The starting design is an antibody Fv that sits across strands and loops of a DUF2188 domain-containing protein from Pseudomonadota.

Target sequence: MRRVQQPMEQQQRSKNTTLIVLAAFKRGEDGDLRPAFEAQQMPSKDDAVARAKLMSRGYAGVIAWKMPANPDEGEFGEPEVLWQHG

Starting design: VH: QVQLQESGPGLVKPSQTLSLTCTVSAYSISDLYQWNWIRQHPGKGLEWIGYILKSGVTKYNPSLKSRVTISRDTSKNQFSLKLSSVTAADTAVYYCARFAVAFQPHSWGQGTTLTVSS VL: DIQMTQSPSSLSASVGDRVTITCRASQNVGSWLAWYQQKPGKVPKPLIYSASSLESGVPSRFSGSGSGTDFTLTISSLQPEDVATYFCHQFRSSPFTFGAGTKLELK

The predicted pose of the binder on its target:
Amino acid sequence: MRRVQQPMEQQQRSKNTTLIVLAAFKRGEDGDLRPAFEAQQMPSKDDAVARAKLMSRGYAGVIAWKMPANPDEGEFGEPEVLWQHG
Amino acid sequence: QVQLQESGPGLVKPSQTLSLTCTVSAYSISDLYQWNWIRQHPGKGLEWIGYILKSGVTKYNPSLKSRVTISRDTSKNQFSLKLSSVTAADTAVYYCARFAVAFQPHSWGQGTTLTVSS
Amino acid sequence: DIQMTQSPSSLSASVGDRVTITCRASQNVGSWLAWYQQKPGKVPKPLIYSASSLESGVPSRFSGSGSGTDFTLTISSLQPEDVATYFCHQFRSSPFTFGAGTKLELK
Repeated sequence: MRRVQQPMEQQQRSKNTTLIVLAAFKRGEDGDLRPAFEAQQMPSKDDAVARAKLMSRGYAGVIAWKMPANPDEGEFGEPEVLWQHG
Repeated sequence: QVQLQESGPGLVKPSQTLSLTCTVSAYSISDLYQWNWIRQHPGKGLEWIGYILKSGVTKYNPSLKSRVTISRDTSKNQFSLKLSSVTAADTAVYYCARFAVAFQPHSWGQGTTLTVSS
Repeated sequence: DIQMTQSPSSLSASVGDRVTITCRASQNVGSWLAWYQQKPGKVPKPLIYSASSLESGVPSRFSGSGSGTDFTLTISSLQPEDVATYFCHQFRSSPFTFGAGTKLELK
């Protein structure tokens, strides 16, 4: 008997894209962290981590992360932090 | 903060096509965010209509998919909703919104009321 | 589709009370859940993103917790200006869906 597991086949498709993202935050006058600029998609994990390290002295917080994504299906995986300061 | 503002007609007749535009300012349309349309019927909850990415990729609520088109014009920093064959059931406040994919806040427009009336 | 079940549908509480509102997803949404506050005639105001992260400008008496299928919004000490309807919203899988809302009133 054939057992077709549709989620496993679609699971492979749902992991076709990995987003790599870099964000930085500055502290507002009220003490709340706010995005310093619009978050940026990075071409590679190495680029994201290298840039985050260079930026870390200029911001209250910096985070680089990756996440699996299938935007065509509206599905997103859990973020995985690559590097973080602050 | 990114700012979003809906524009369009307040009144549409049955069977016509609703056309709404969201203008994005302070930041530009980006693929890291989903650019959404949401509506709220009188006295009811919120219903997600769909989103578009900067690339042009769209996703629609299956309940509306046959009648909805979302498009964008990145050179004007705008994205738009068309909803065809409207009826009184489409009367609602329509919002545009930017949803984040992680670690970033969501932003909503002010909303614009659409009334479908003959 | 992922259904969001919010409870209670309404509640009354006194100033200073600890208020808890829950949201249950029919499928695992991870941390892809947001909470919104909506006052009559106003646009939904984001309170919490990614299940537990507080939006800028939101008072610290608000907090969110949970992951997967069970989520909670807590107001540690209710203030008069917190009278509103509160919605949860999953954005893990399309179609994105909202809870039906919890109407919070003062006693």

All structures and binding effects described here are computed, not measured. Binder residues carry H: or L: for the heavy or light chain, target residues have no prefix, and numbering is sequential along each chain.

CDR-H3 covers a hydrophobic patch around Trp65, Met67, Phe76 and Pro79. On one side, CDR-H1 meets Glu38 and Ala39, and H:Arg98 forms a salt bridge with Glu38. On the other, CDR-H2 and the light chain follow an acidic stretch from Asp72 to Glu78. Each variant is made from the running best, initially this design, and compared with it.

H:L32E replaces a leucine resting against Val21 and Ala39. The variant is expected to be a much weaker binder. It has no reliable modelled pose, but a charge would plausibly be costly to bury against these nonpolar side chains.

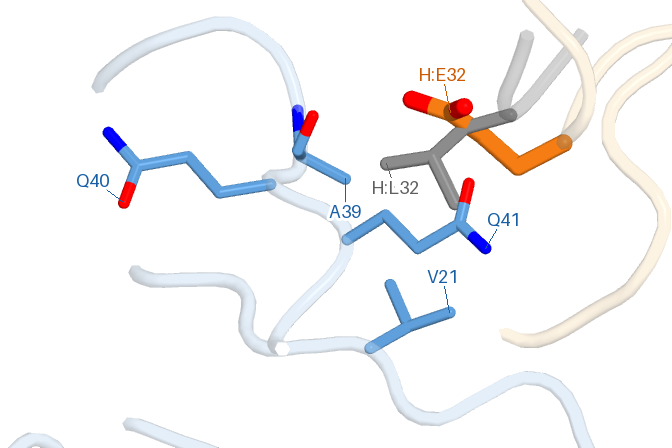
H:L32E beside Val21 and Ala39, with the old side chain gray, the new one orange and target residues blue. Throughout, dashed lines are the polar contacts of just the one model drawn; the text follows the consensus of the predictions, so the two can differ.

H:Y33K + H:F103L + L:S93Q changes a tyrosine that touches Glu38 and hydrogen-bonds to the Ala39 backbone, a phenylalanine on Ile63, Trp65 and Pro79, and a serine grazing Gly74. A weaker binder is expected. Its placement is uncertain, and no single mutation can be blamed.

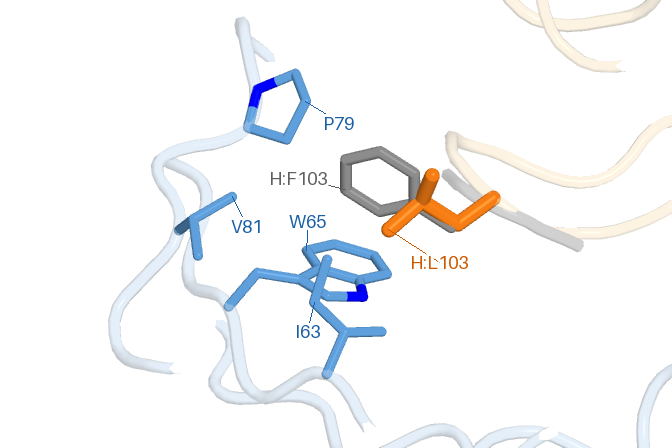
H:F103L with Ile63, Trp65 and Pro79.

In H:A102M + L:R92Y + L:S93Q, the original alanine lies against Trp65 and Pro79, the arginine bonds to the Phe76 backbone, and the serine brushes Gly74. The prediction is a far weaker binder, without a dependable pose. Crowding by methionine or loss of the arginine's bond could contribute.

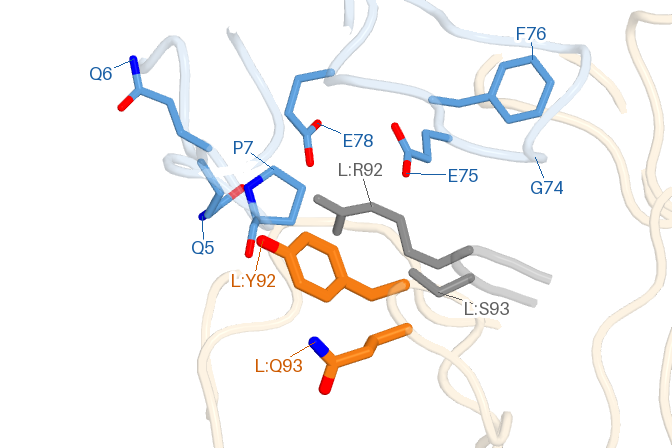
L:R92Y + L:S93Q with Gly74, Glu75 and Phe76.

H:L32K + H:Y51F alters the leucine on Val21 and Ala39 and a tyrosine against Gly74. This variant is expected to bind more weakly. Its contacts are unresolved, though a charge may again suit the leucine's site poorly.

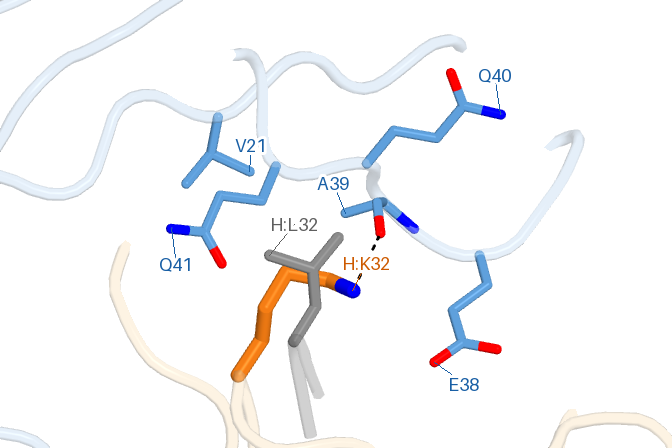
H:L32K with Val21, Glu38 and Ala39.

H:A102V + L:G30D + L:S31G replaces the alanine on Trp65 and Pro79, a glycine just reaching Glu78, and a serine hydrogen-bonded to Glu78. Predicted binding is much weaker, and no clear pose emerges. Removing a hydroxyl partner of Glu78 while adding a like charge nearby is one possible cause.

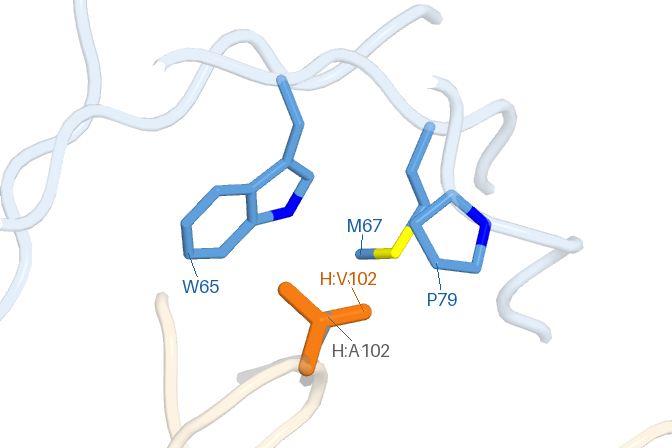
H:A102V with Trp65, Met67 and Pro79.

L:S56Y enlarges a serine that skims Asp32, Leu33 and Arg34. Expected binding is about the same, so the serine stays. The tyrosine leans on Asp32 and Arg34, and H:Asp31 engages Gln41, but L:Gly57 loses its backbone bond to Asp32, so gains and losses may cancel.

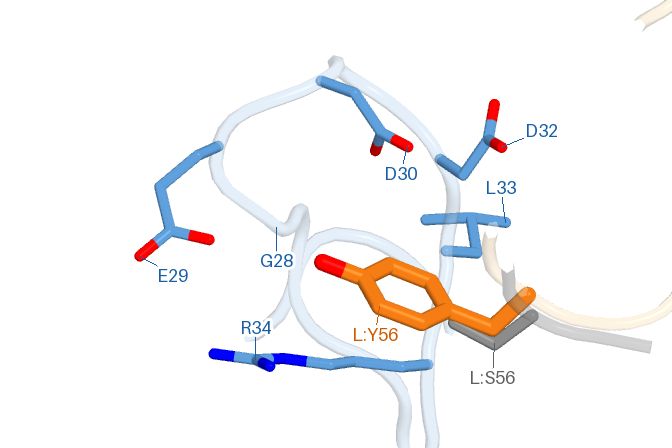
L:S56Y with Asp32, Leu33 and Arg34.

H:Y51D + L:R92F + L:S93F changes the tyrosine and serine by Gly74, along with the arginine bonded to Phe76. The result is expected to be a far weaker binder. It cannot be placed reliably, but adding an acid and removing a base probably works against this acidic stretch.

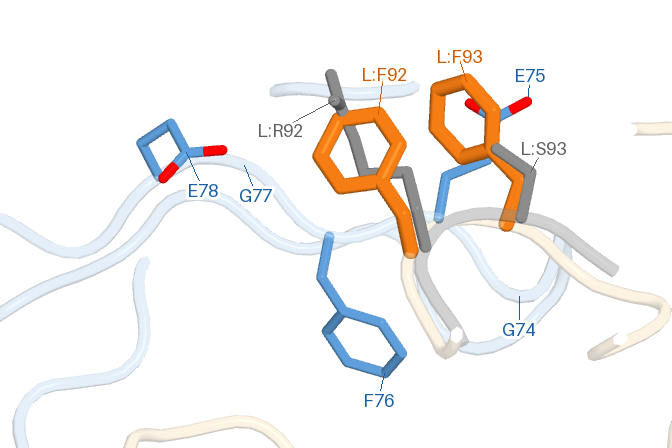
L:R92F + L:S93F laid onto the earlier design's pose, with Gly74, Glu75 and Phe76.

With H:L32N + L:R92W + L:S94T, the leucine on Val21 and Ala39 and the arginine bonded to Phe76 are replaced, as is a serine with no lasting contact. Much weaker binding is predicted, with no trustworthy pose. The leucine and arginine may both matter, though their effects cannot be separated here.

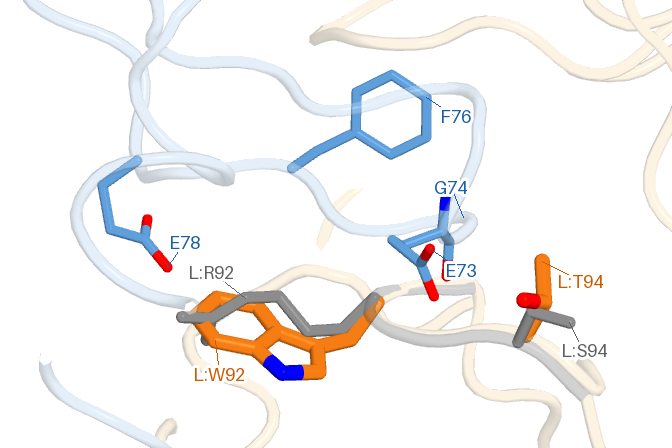
L:R92W + L:S94T laid onto the earlier design's pose, with Gly74, Phe76 and Glu78.

H:F103L + L:W32R exchanges two aromatics: the phenylalanine on Ile63, Trp65 and Pro79, and a tryptophan on Met67, Phe76 and Gly77. The variant is expected to be a much stronger binder and becomes the running best. The leucine retains Trp65 and the arginine retains Phe76. Elsewhere, H:Tyr51 shifts from Gly74 to Phe76, H:Val101 reaches Leu19 and L:Ser93 bonds to Glu75, while H:Lys59 loses its salt bridge with Glu73. Less bulk and more positive charge may together let the Fv settle better.

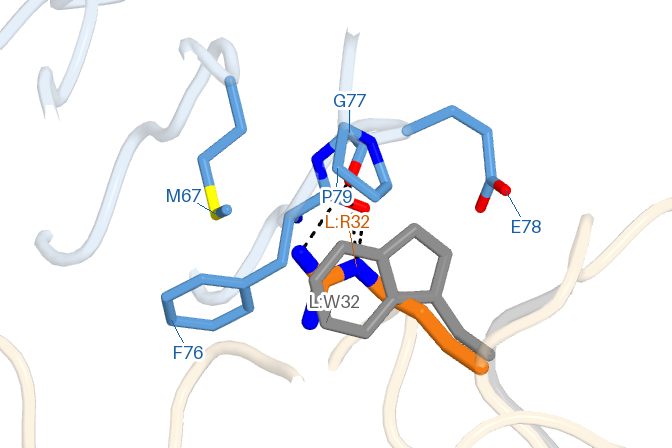
L:W32R with Met67, Phe76 and Glu78.

L:R32Y substitutes tyrosine for the new arginine on Phe76. A far weaker binder is expected. The ring touches Phe76, Gly77 and Glu78 and bonds to the Gly77 backbone, yet H:Tyr51 leaves Phe76 and H:Val101 leaves Leu19. Extra local contact apparently cannot make up for these losses or the missing charge.

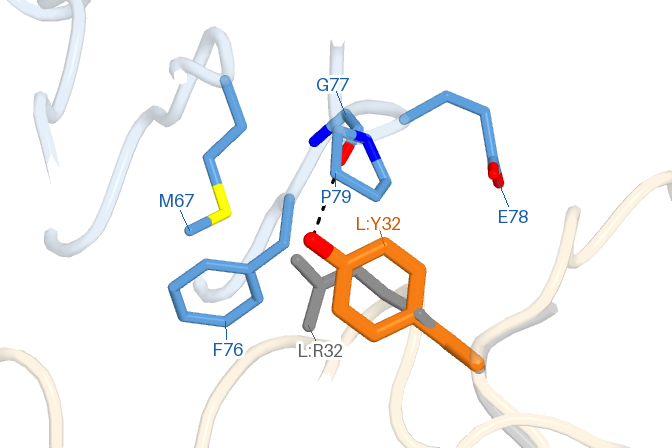
L:R32Y with Phe76, Gly77 and Glu78.

H:L103P changes the leucine lying on Trp65. This is expected to be a stronger binder, and the proline is carried forward. It touches both Trp65 and Pro79. Proline rings often sit well against aromatic faces, and the restricted backbone may also steady CDR-H3.

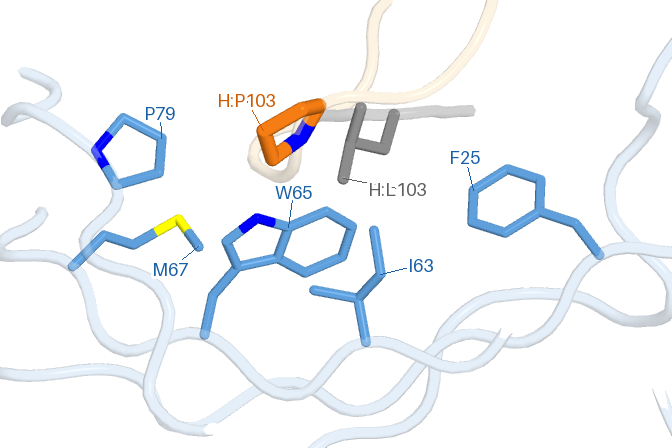
H:L103P with Trp65 and Pro79.

H:Q34L + H:F99I + L:S93R replaces a glutamine against Phe76, a phenylalanine without persistent target contact, and the serine bonded to Glu75. Predicted binding is stronger, and all three join the running best. The leucine offers Phe76 a nonpolar surface, the arginine forms a salt bridge with Glu75, and the isoleucine has no regular target partner. The first two are plausible contributors, but neither is tested alone.

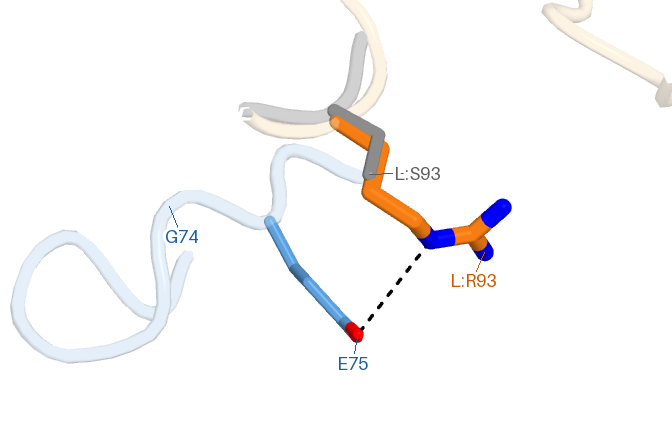
L:S93R with Gly74 and Glu75.

In H:Y33A + H:P103D, the outgoing residues are the tyrosine on Glu38 and Ala39 and the proline on Trp65 and Pro79. The variant is expected to be a much weaker binder. Alanine falls out of contact, aspartate only grazes Trp65, and L:Arg32 loses a bond to the Phef76 backbone, although H:Tyr51 gains one to Gly74. Two anchors have probably loosened at once.

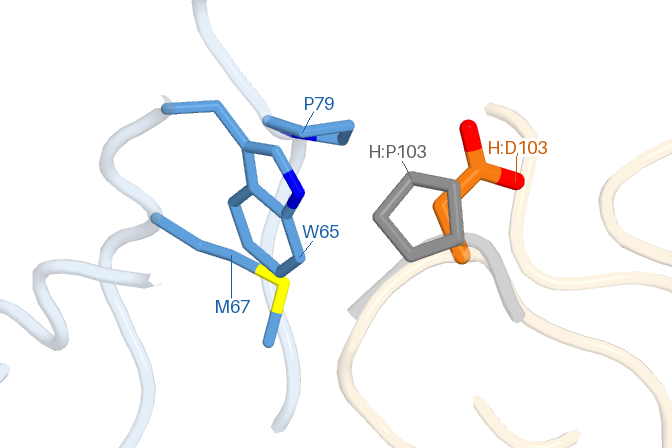
H:P103D with Trp65, Met67 and Pro79.

H:L32F + H:Y33F changes the leucine now touching Val21, Ala39, Gln40 and Gln41, and the tyrosine bonded to the Ala39 backbone. Expected binding falls sharply. H:Phe32 keeps the leucine's contacts and adds Leu19, whereas H:Phe33 no longer holds the target. The missing hydroxyl is a likely cause, though the bulkier neighbour could share responsibility.

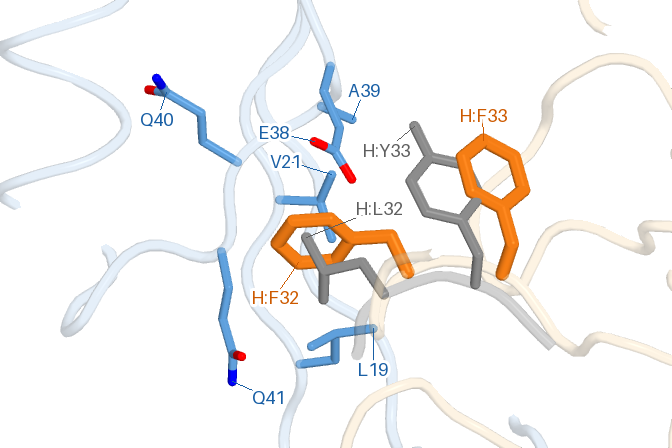
H:L32F + H:Y33F with Leu19, Val21, Glu38 and Ala39.

H:Q104V + L:G30M alters a glutamine lightly touching Ala23, Phe25, Pro35, Ala39 and Trp65, and the glycine near Glu78. The expectation is a weaker binder. Valine meets Trp65 and methionine meets Gly77 and Glu78, but H:Tyr33 trades its Ala39 bond for one to Glu38, and L:Arg92 lets go of Phe76. Those bonds to the target backbone may be worth more than the added packing.

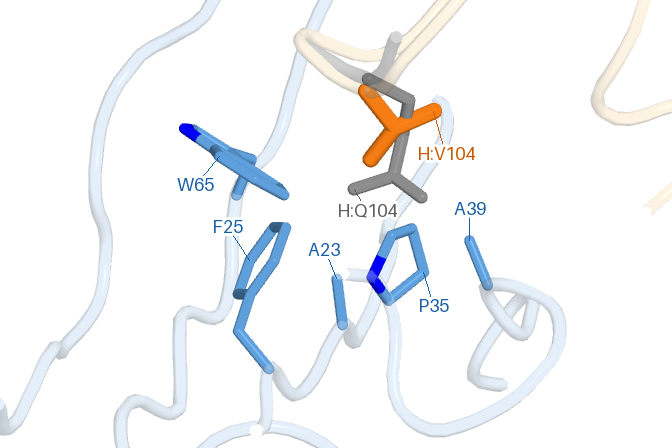
H:Q104V with Phe25, Pro35 and Trp65.

H:P103W puts tryptophan in place of the proline on Trp65 and Pro79. It is expected to make a far weaker binder. The indole also reaches Ile63 and Val81, but H:Ala102 loses Val21 and Met67, and H:Tyr33 loses its Ala39 bond. The large ring probably props its neighbours away from the target.

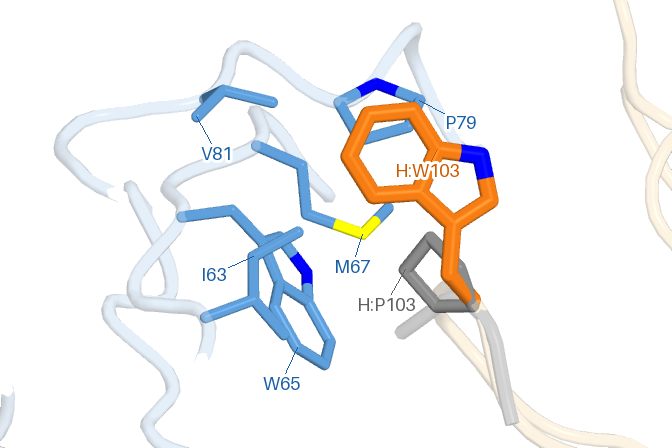
H:P103W with Ile63, Trp65, Pro79 and Val81.

L:R32W restores the starting residue where arginine now touches Phe76 and Pro79 and bonds to the Phe76 and Gly77 backbone. Weaker binding is predicted. Tryptophan keeps those bonds and contacts Met67, Gly77 and Pro79, but H:Ala102 loses Val21 and Met67, and H:Lys59 loses Gly74. Together with the tyrosine variant, this suggests that a flexible, positive side chain suits this acidic neighbourhood better than an aromatic ring.

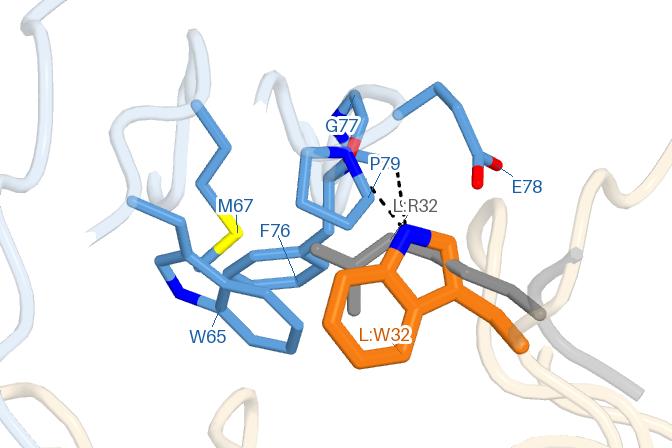
L:R32W with Met67, Phe76, Gly77 and Pro79.

H:Q104W + H:P105I + L:S56W replaces the loosely seated glutamine near Trp65, a proline on Pro35, and the serine skimming Asp32 to Arg34. This variant is expected to be a much weaker binder. H:Trp104 meets Trp65 and L:Trp56 meets Leu33 and Arg34, but isoleucine scarcely reaches Pro35. H:Val57 also loses Pro71, and H:Ala102 loses Val21 and Met67, so the added bulk may disturb the wider fit.

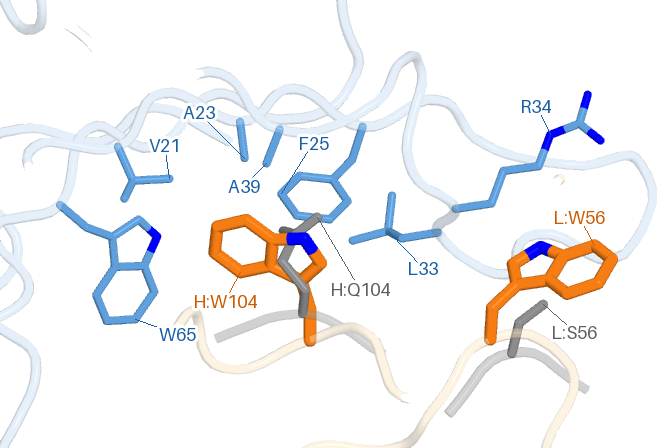
H:Q104W + L:S56W with Leu33, Arg34 and Trp65.

The best design overall carries H:Q34L + H:F99I + H:F103P + L:W32R + L:S93R. It is expected to be a much stronger binder than the starting design, and its interface is modelled with confidence.

Final design: VH: QVQLQESGPGLVKPSQTLSLTCTVSAYSISDLYLWNWIRQHPGKGLEWIGYILKSGVTKYNPSLKSRVTISRDTSKNQFSLKLSSVTAADTAVYYCARIAVAPQPHSWGQGTTLTVSS VL: DIQMTQSPSSLSASVGDRVTITCRASQNVGSRLAWYQQKPGKVPKPLIYSASSLESGVPSRFSGSGSGTDFTLTISSLQPEDVATYFCHQFRRSPFTFGAGTKLELK

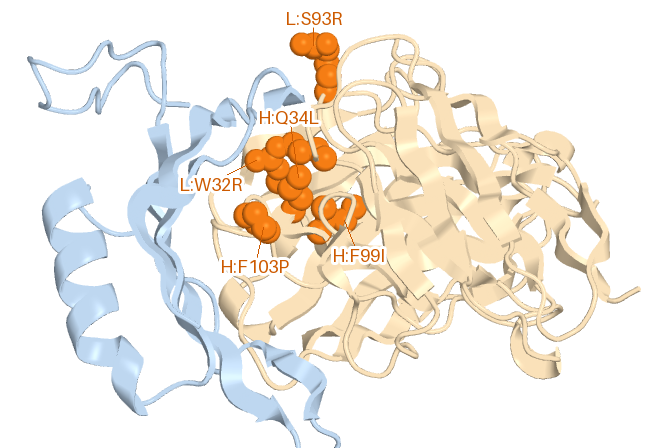
The whole final complex, with the target pale blue, the binder pale orange and side chains that differ from the start as orange spheres.

For this target, the predictions favor compact nonpolar residues over the hydrophobic patch: H:Val101, H:Ala102 and H:Pro103 around Trp65 and Met67, with H:Leu34, H:Tyr51 and L:Phe96 gathered on Phe76. Along the acidic stretch they favor arginines, with L:Arg32 and L:Arg92 bonding to the target backbone and L:Arg93 pairing with Glu75. On the opposite flank they favor keeping nonpolar H:Leu32 on Val21, H:Tyr33 bonded to the Ala39 backbone, and H:Arg98 paired with Glu38. Single mutations support H:Leu32, H:Pro103 and L:Arg32 directly, while the other preferences are inferred from contacts and combined mutations.

The predictions disfavor a charge in place of H:Leu32, aromatics in place of L:Arg32 or L:Arg92, new acids near the acidic stretch, and bulky residues at the tip of CDR-H3. A larger side chain often touches more of the target while predicted binding drops, so each mutation needs to be judged by what happens across the whole interface.